# A nanobody's interface with an oxidoreductase gamma subunit

The target was the common gamma subunit of the pyruvate/ketoisovalerate oxidoreductases from *Thermococcus kodakarensis*.

Target sequence: MIEIRFHGRGGQGAVTAANILASAAFKEGKYVQAFPFFGVERRGAPVTAFTRIDDKPIRIKTQIYEPDVVVVLDPSLLDTVDVTAGLKDGGIVIVNTEKSKEEVLEKLKKKPGKLALVDATGIALEILGLPITNTAILGAVAKATGLVKLESVQEAIKETFSGALGEKNAKAAEEAFNKTVVYEL

Starting nanobody, numbered sequentially along the chain: QLQLVESGGGLVQAGGSMRLSCAASGSISLYRMGWHRQAPGKQRELVAAIRKDETDYDDSVKGRFTISRDNTKNTVYLQMNSLKVEDTAVYYCARGELFSRNDYDYWGQGTQVTVSS

Predicted structure:
Amino acid sequence: MIEIRFHGRGGQGAVTAANILASAAFKEGKYVQAFPFFGVERRGAPVTAFTRIDDKPIRIKTQIYEPDVVVVLDPSLLDTVDVTAGLKDGGIVIVNTEKSKEEVLEKLKKKPGKLALVDATGIALEILGLPITNTAILGAVAKATGLVKLESVQEAIKETFSGALGEKNAKAAEEAFNKTVVYEL
Amino acid sequence: QLQLVESGGGLVQAGGSMRLSCAASGSISLYRMGWHRQAPGKQRELVAAIRKDETDYDDSVKGRFTISRDNTKNTVYLQMNSLKVEDTAVYYCARGELFSRNDYDYWGQGTQVTVSS
């Protein structure tokens, strides 16, 4: 079983990202869960969401305390939240950022086994005209983790967003997949 | 490009023990790792596999071999106990996708294990 934690701010769609990832894995015949966890009650405050993926039924209903993968939708969280809290040894960190590997690593409390960086905000601005990163970042998740195929992510996106909006969001995920830089640490 | 390097092979008497190591140049934490072996004139066969804490063994080695890993060192181990002459083979470390059945994408060069009677 693989456990993924998304870090965002209220309104950035962390729960939507977790649900779309779960839907992508489900299309590939996997068992999935997705759910929110709110640690703070204020607008724009740090929020988390979770995805579980396995090839057998998932029977646990507990919170995720020890993720295998951490996805950071908002790079400002690196300054105020330990996004690596409970991250398993050799785990994966995926960050929406324009910053370098070195700049990001300085802000992490725990060194991951793999670090994936993408400017998902820049991609979303170019393709969608809005800085909405929750769909684009899933292209980076597919590339960095191999848990789901890019095609399954795009299919799940198009089921979530209809018409031209769905096509543009699926394109943003493809661009993120292609532009993600993966570092083995 | 991911590299896998096996070590720890050699000559051992039947009934003895040996530990193989596989050092990966990258992360193994979200992958299926396997040990395979190939005896002279035979096909390569899966010996043991691990993904996270789940292990799977060929029936010929159950109770004698133990696969384990250290994700902080990107290293996979095969502890081989009660070795038999028929365990003589080249042993290969492999990495595949986590949810793939038996497809392994990356292979080491192998390490020779010779069990003498």

All structures and binding changes described here were computed by a predictive model, and none was measured.

## CDR1 and the CDR3 loop

The first candidate combined Leu30Met in the binder's CDR1 with Phe99Tyr in CDR3. I'd call the pair a heavy loser for predicted binding against the starting design. Leu30 had rested against target Ile2 and Ile92, and Phe99 against target Lys30, Ile53, Asp54 and Asp55. Both substitutions looked conservative, yet the model could no longer place the binder reliably, leaving no new contacts to explain the loss. The starting design stayed.

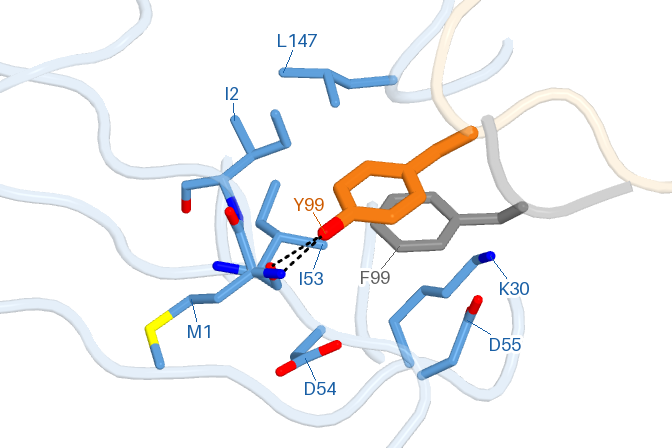
Phe99Tyr, with the old side chain in gray, the new one in orange, and target residues including Lys30, Ile53, Asp54 and Asp55 in blue. Each close-up shows one of several predicted models, with close polar atoms joined by dashes; only those that persist from model to model count as bonds in the text.

When Leu30Ile and Glu97Tyr were applied, predicted binding probably weakened, and neither was kept. Ile30 gave up target Ile2 and lay against Lys88, Gly90, Gly91 and Ile92. Tyr97 covered target Thr145 and Gly146, where glutamate had only grazed Gly146. The whole binder also shifted and exchanged several hydrogen bonds, so the likely loss could not be assigned to either side chain.

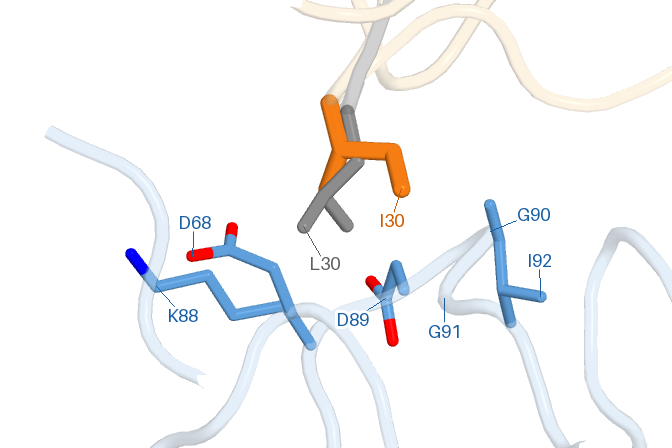
Leu30Ile near target Lys88, Gly90, Gly91 and Ile92, with the old binder overlaid on the new pose.

## Around the target's N terminus

The next candidate paired Lys52Arg in CDR2 with Phe99Leu. Per the model, binding moved upward, making this the best design so far. Arg52 preserved the lysine's salt bridge to target Asp68 and hydrogen bond to the backbone of target Met1, but not its contact with Ile2. Leu99 kept target Lys30, Ile53 and Asp54, left Asp55, and reached Ile2 and Leu147.

Leucine is smaller than phenylalanine and lacks its flat ring, so it may have fitted more easily among these aliphatic side chains. With two substitutions and a shifted pose, however, neither could take the credit alone.

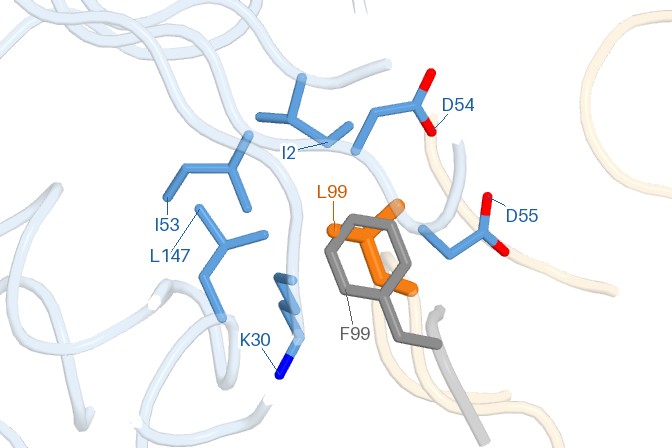
Phe99Leu among target Ile2, Lys30, Ile53, Asp54, Asp55 and Leu147.

Leu30Ile with Arg51Tyr was likely a wash for predicted binding and was not carried forward. Ile30 kept target Gly90 and exchanged Asp68 and Gly91 for Ile92, a more natural partner for a hydrophobic side chain. Binder position 51 lost its salt bridge to target Asp55 and gained a hydrogen bond to the Met1 backbone. These gains and losses may have cancelled out.

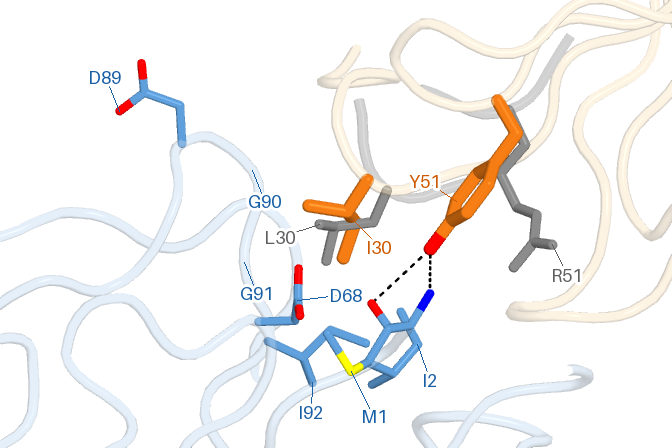
Leu30Ile and Arg51Tyr with target residues including Met1, Ile2, Gly90 and Ile92.

Glu54Ile, Glu97Ser, Leu98Gln and Tyr106Ile came together. I'd call this set a loser by a wide margin for predicted binding, and it was discarded. Binder Glu54 had formed a salt bridge with target Lys56, and Leu98 had nestled among target Ile2, Thr145 and Leu147. Glu97 and Tyr106 had made only glancing contact with the target.

No dependable complex emerged afterward. Removing a charge pair and putting a polar amide into a largely hydrophobic patch were both plausible causes, but their effects could not be separated.

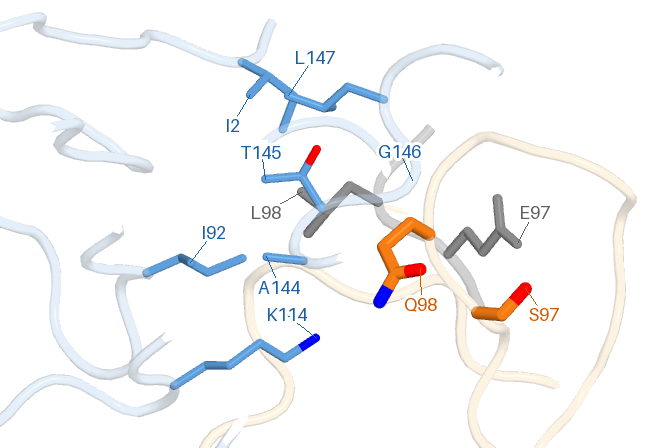
Leu98Gln and Glu97Ser near target Ile2, Thr145, Gly146 and Leu147.

## The target's Asp89 loop and neighbouring strands

With Tyr31Trp and Leu99Val applied, the hold on the target was expected to weaken, so the best design so far stood. Trp31 lay against target Ile92 and Lys114 but lacked the tyrosine's hydrogen bond to Lys114. Val99 lost target Ile53 and Leu147 while picking up Asp55, which suggested that valine was too short to span the hydrophobic patch. Binder Arg52 also lost its hydrogen bond to target Met1, a reminder that an unchanged residue can be affected too.

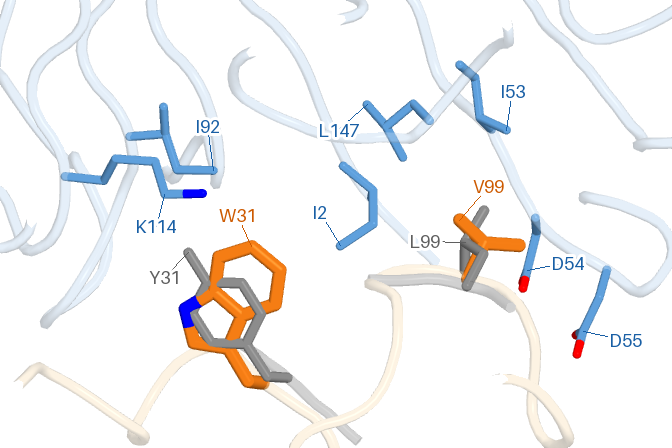
Leu99Val and Tyr31Trp with target residues including Ile53, Ile92, Lys114 and Leu147.

After Ser29Ala and Leu30Ile, modelled binding moved neither up nor down to any real extent, and the pair was not adopted. Alanine has no hydroxyl, and the serine's hydrogen bond to the backbone of target Asp89 disappeared. Ile30 traded target Asp68 for Ile92, while binder Gln1 gained contacts with target Tyr183 and Glu184. Either the lost hydrogen bond mattered little or the new contacts compensated for it.

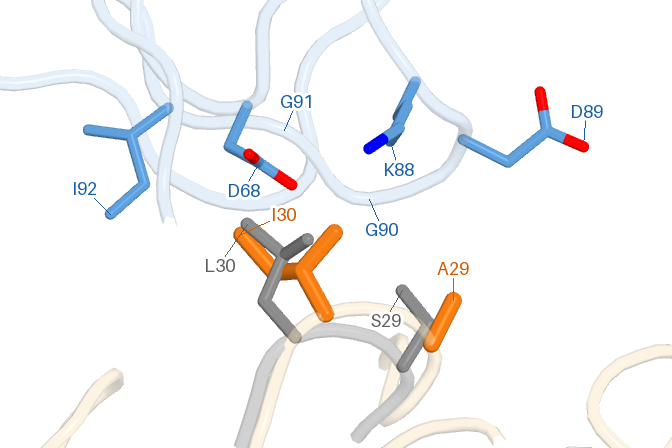
Leu30Ile and Ser29Ala beside target Asp89, Gly90, Gly91 and Ile92.

Leu30Ile with Leu99Phe was likely a major setback for predicted binding and was rejected. Leu30 had touched target Asp68, Gly90 and Gly91, and Leu99 had occupied the patch around target Ile2, Ile53 and Leu147. The new candidate had no trustworthy placement. Since Ile30 had been tolerated in two neutral candidates made from the same design, suspicion fell on phenylalanine or the combination. The starting design had accommodated Phe99, though, so the ring was not simply too large for the site.

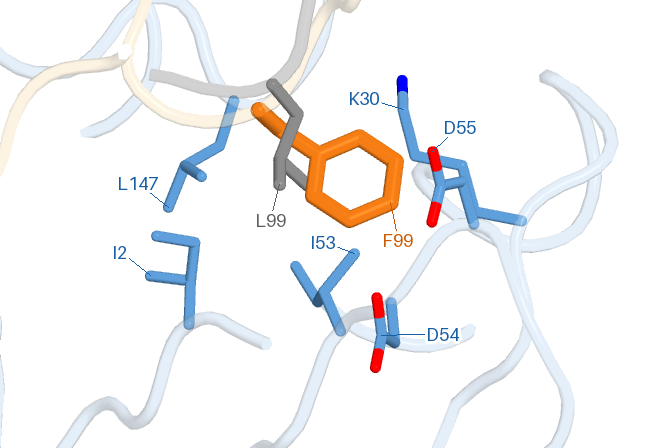
Leu99Phe among target Ile2, Lys30, Ile53, Asp54, Asp55 and Leu147.

## The edges near target Gly146 and Gly90

Next came Ser29Ile and Glu97Phe. I'd call them a narrow winner for predicted binding, and both entered the best design so far. Ile29 leaned on target Asp89 in place of the serine's hydrogen bond. Phe97 settled against target Gly146, which glutamate had only brushed, and binder Tyr31 gained packing against target Lys114. Glycine leaves the backbone exposed as a surface for an aromatic ring, which may have contributed to the small gain.

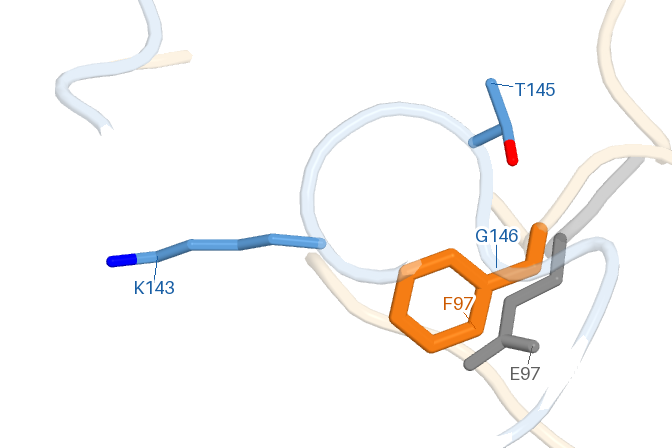
Glu97Phe beside target Lys143, Thr145 and Gly146.

When Leu30Ile, Arg51Tyr, Phe97Tyr and Asp105Glu were applied, binding was predicted to strengthen, and all four were carried forward. Ile30 again lay against target Gly90 and Ile92. Tyr51, like the arginine before it, only skimmed the target's N terminus, and Tyr97 kept the contact with target Gly146.

Glu105, one methylene longer than aspartate, reached a new salt bridge with target Lys114, although it remained near the like-charged target Glu184. The first two substitutions had earlier been neutral together, making this bridge an attractive explanation, but no candidate isolated it.

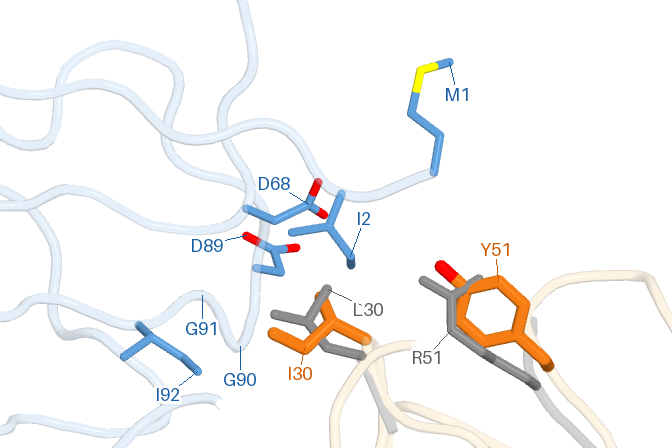
Leu30Ile and Arg51Tyr near target Met1, Ile2, Asp68, Gly90 and Ile92.

Following Ile30Leu and Glu54Asp, computed binding moved downward relative to the best design so far, which was retained. Leu30 left target Ile92 and returned to Asp68 and Gly91, while keeping Gly90. Binder Asp54 still formed the salt bridge to target Lys56. The cost may have come from losing a hydrophobic partner at position 30, or from poorer bridge geometry with the shorter acid.

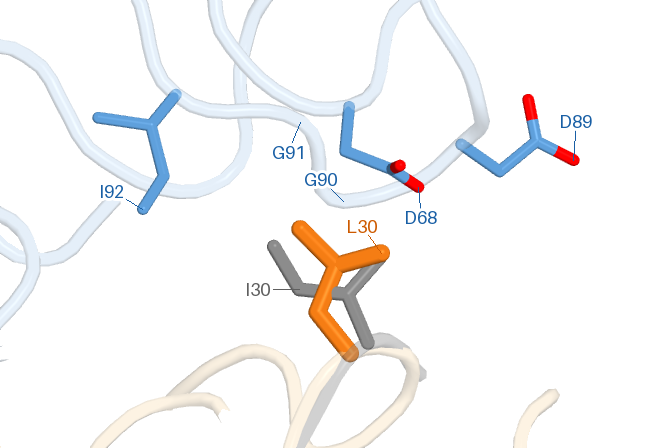
Ile30Leu with target Asp68, Asp89, Gly90, Gly91 and Ile92.

## CDR3 and its charged surroundings

The combination of Ile29Ala, Tyr51Arg, Leu99Phe and Arg101Lys was likely a setback for predicted binding and was not kept. Ala29 scarcely reached target Asp89, where isoleucine had packed. Arg51 stayed on the fringe of the interface, and Lys101 preserved the salt bridge to target Asp55.

Phe99 lost target Ile2 and gained Lys30 and Asp55, exchanging a hydrophobic neighbour for charged ones. This fitted a preference for leucine, although the other substitutions and the lost contact between binder Leu2 and target Glu184 could also have mattered.

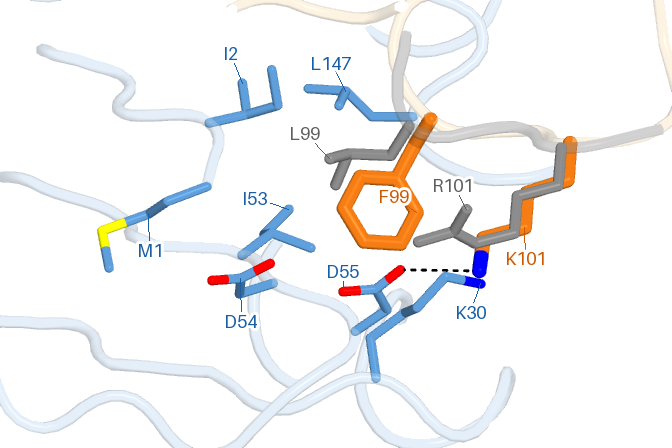
Leu99Phe and Arg101Lys near target Ile2, Lys30, Ile53, Asp55 and Leu147.

Another candidate carried Leu99Trp and Tyr106Glu. I'd call it a severe loser for predicted binding, and it was set aside. Leu99 had fitted against target Ile2, Ile53, Asp54 and Leu147, while Tyr106 had both lain against and hydrogen-bonded to target Glu184. The model found no convincing arrangement for the new sequence. Tryptophan may have crowded the leucine's site, and glutamate may have been repelled by Glu184.

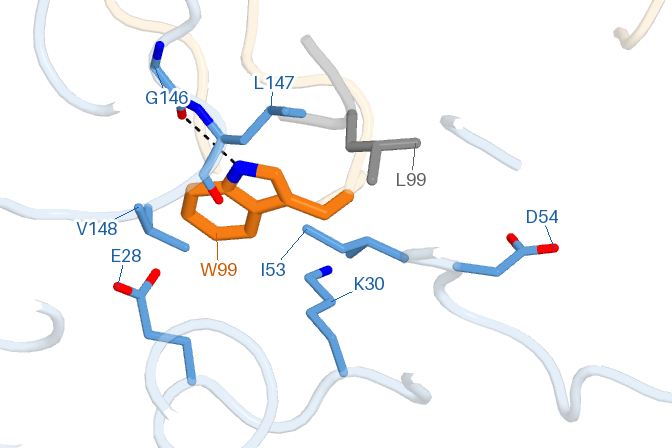
Leu99Trp with target residues including Lys30, Ile53, Asp54 and Leu147.

When Ile30Arg and Glu105His were applied, binding was expected to weaken sharply, and neither was retained. Ile30 had covered target Gly90 and Ile92, and Glu105 had paired with target Lys114. The new placement was too uncertain to interpret. Arginine put a long, charged side chain where a hydrophobic one had sat, and histidine removed the negative charge needed for the salt bridge, so either could have been responsible.

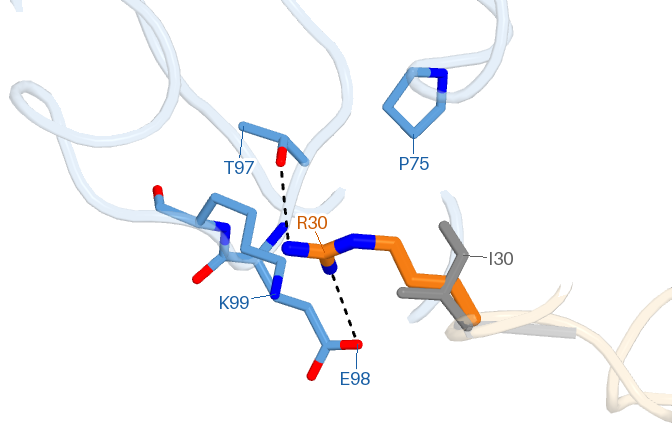
Ile30Arg with target Pro75, Thr97, Glu98 and Lys99, and the old binder overlaid on the new pose.

## The interface as a whole

The best design overall carried Ser29Ile, Leu30Ile, Arg51Tyr, Lys52Arg, Glu97Tyr, Phe99Leu and Asp105Glu. Its predicted binding was far better than that of the starting design, though the model was only moderately confident of the interface.

Final sequence: QLQLVESGGGLVQAGGSMRLSCAASGSIIIYRMGWHRQAPGKQRELVAAIYRDETDYDDSVKGRFTISRDNTKNTVYLQMNSLKVEDTAVYYCARGYLLSRNDYEYWGQGTQVTVSS

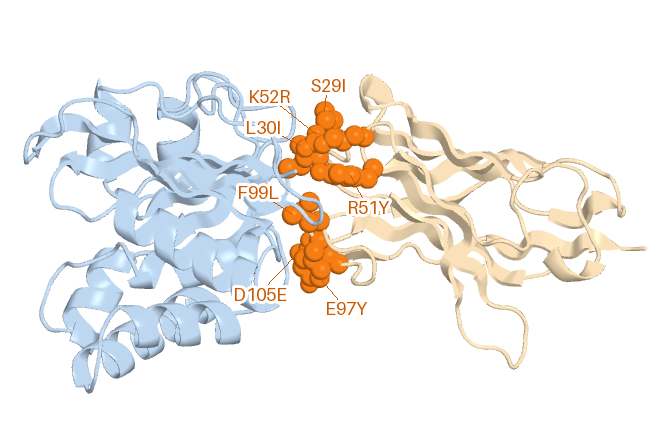
The whole final complex, with the target in pale blue, the binder in pale orange, and side chains that differ from the start as orange spheres.

The predictions favored a hydrophobic centre, with binder Leu98 and Leu99 against target Ile2, Ile53 and Leu147, and a backbone hydrogen bond between Leu98 and target Thr145. Beside it, they leaned toward isoleucines at binder positions 29 and 30, along target Asp89 to Ile92, and an aromatic ring at 97 against target Gly146.

Around that centre, they favored complementary charges. Binder Arg52, Arg95 and Arg101 paired with target Asp68, Glu184 and Asp55, respectively, while binder Glu54 and Glu105 paired with target Lys56 and Lys114. Binder Tyr106 added a hydrogen bond to target Glu184.

The changes to avoid in the binder, according to the predictions, were an aromatic ring or valine at 99, a polar residue at 98, methionine or arginine at 30, loss of the acids at 54 and 105, and replacement of Tyr31 or Tyr106. Every candidate carried more than one substitution, so each of these preferences remained an inference from combinations.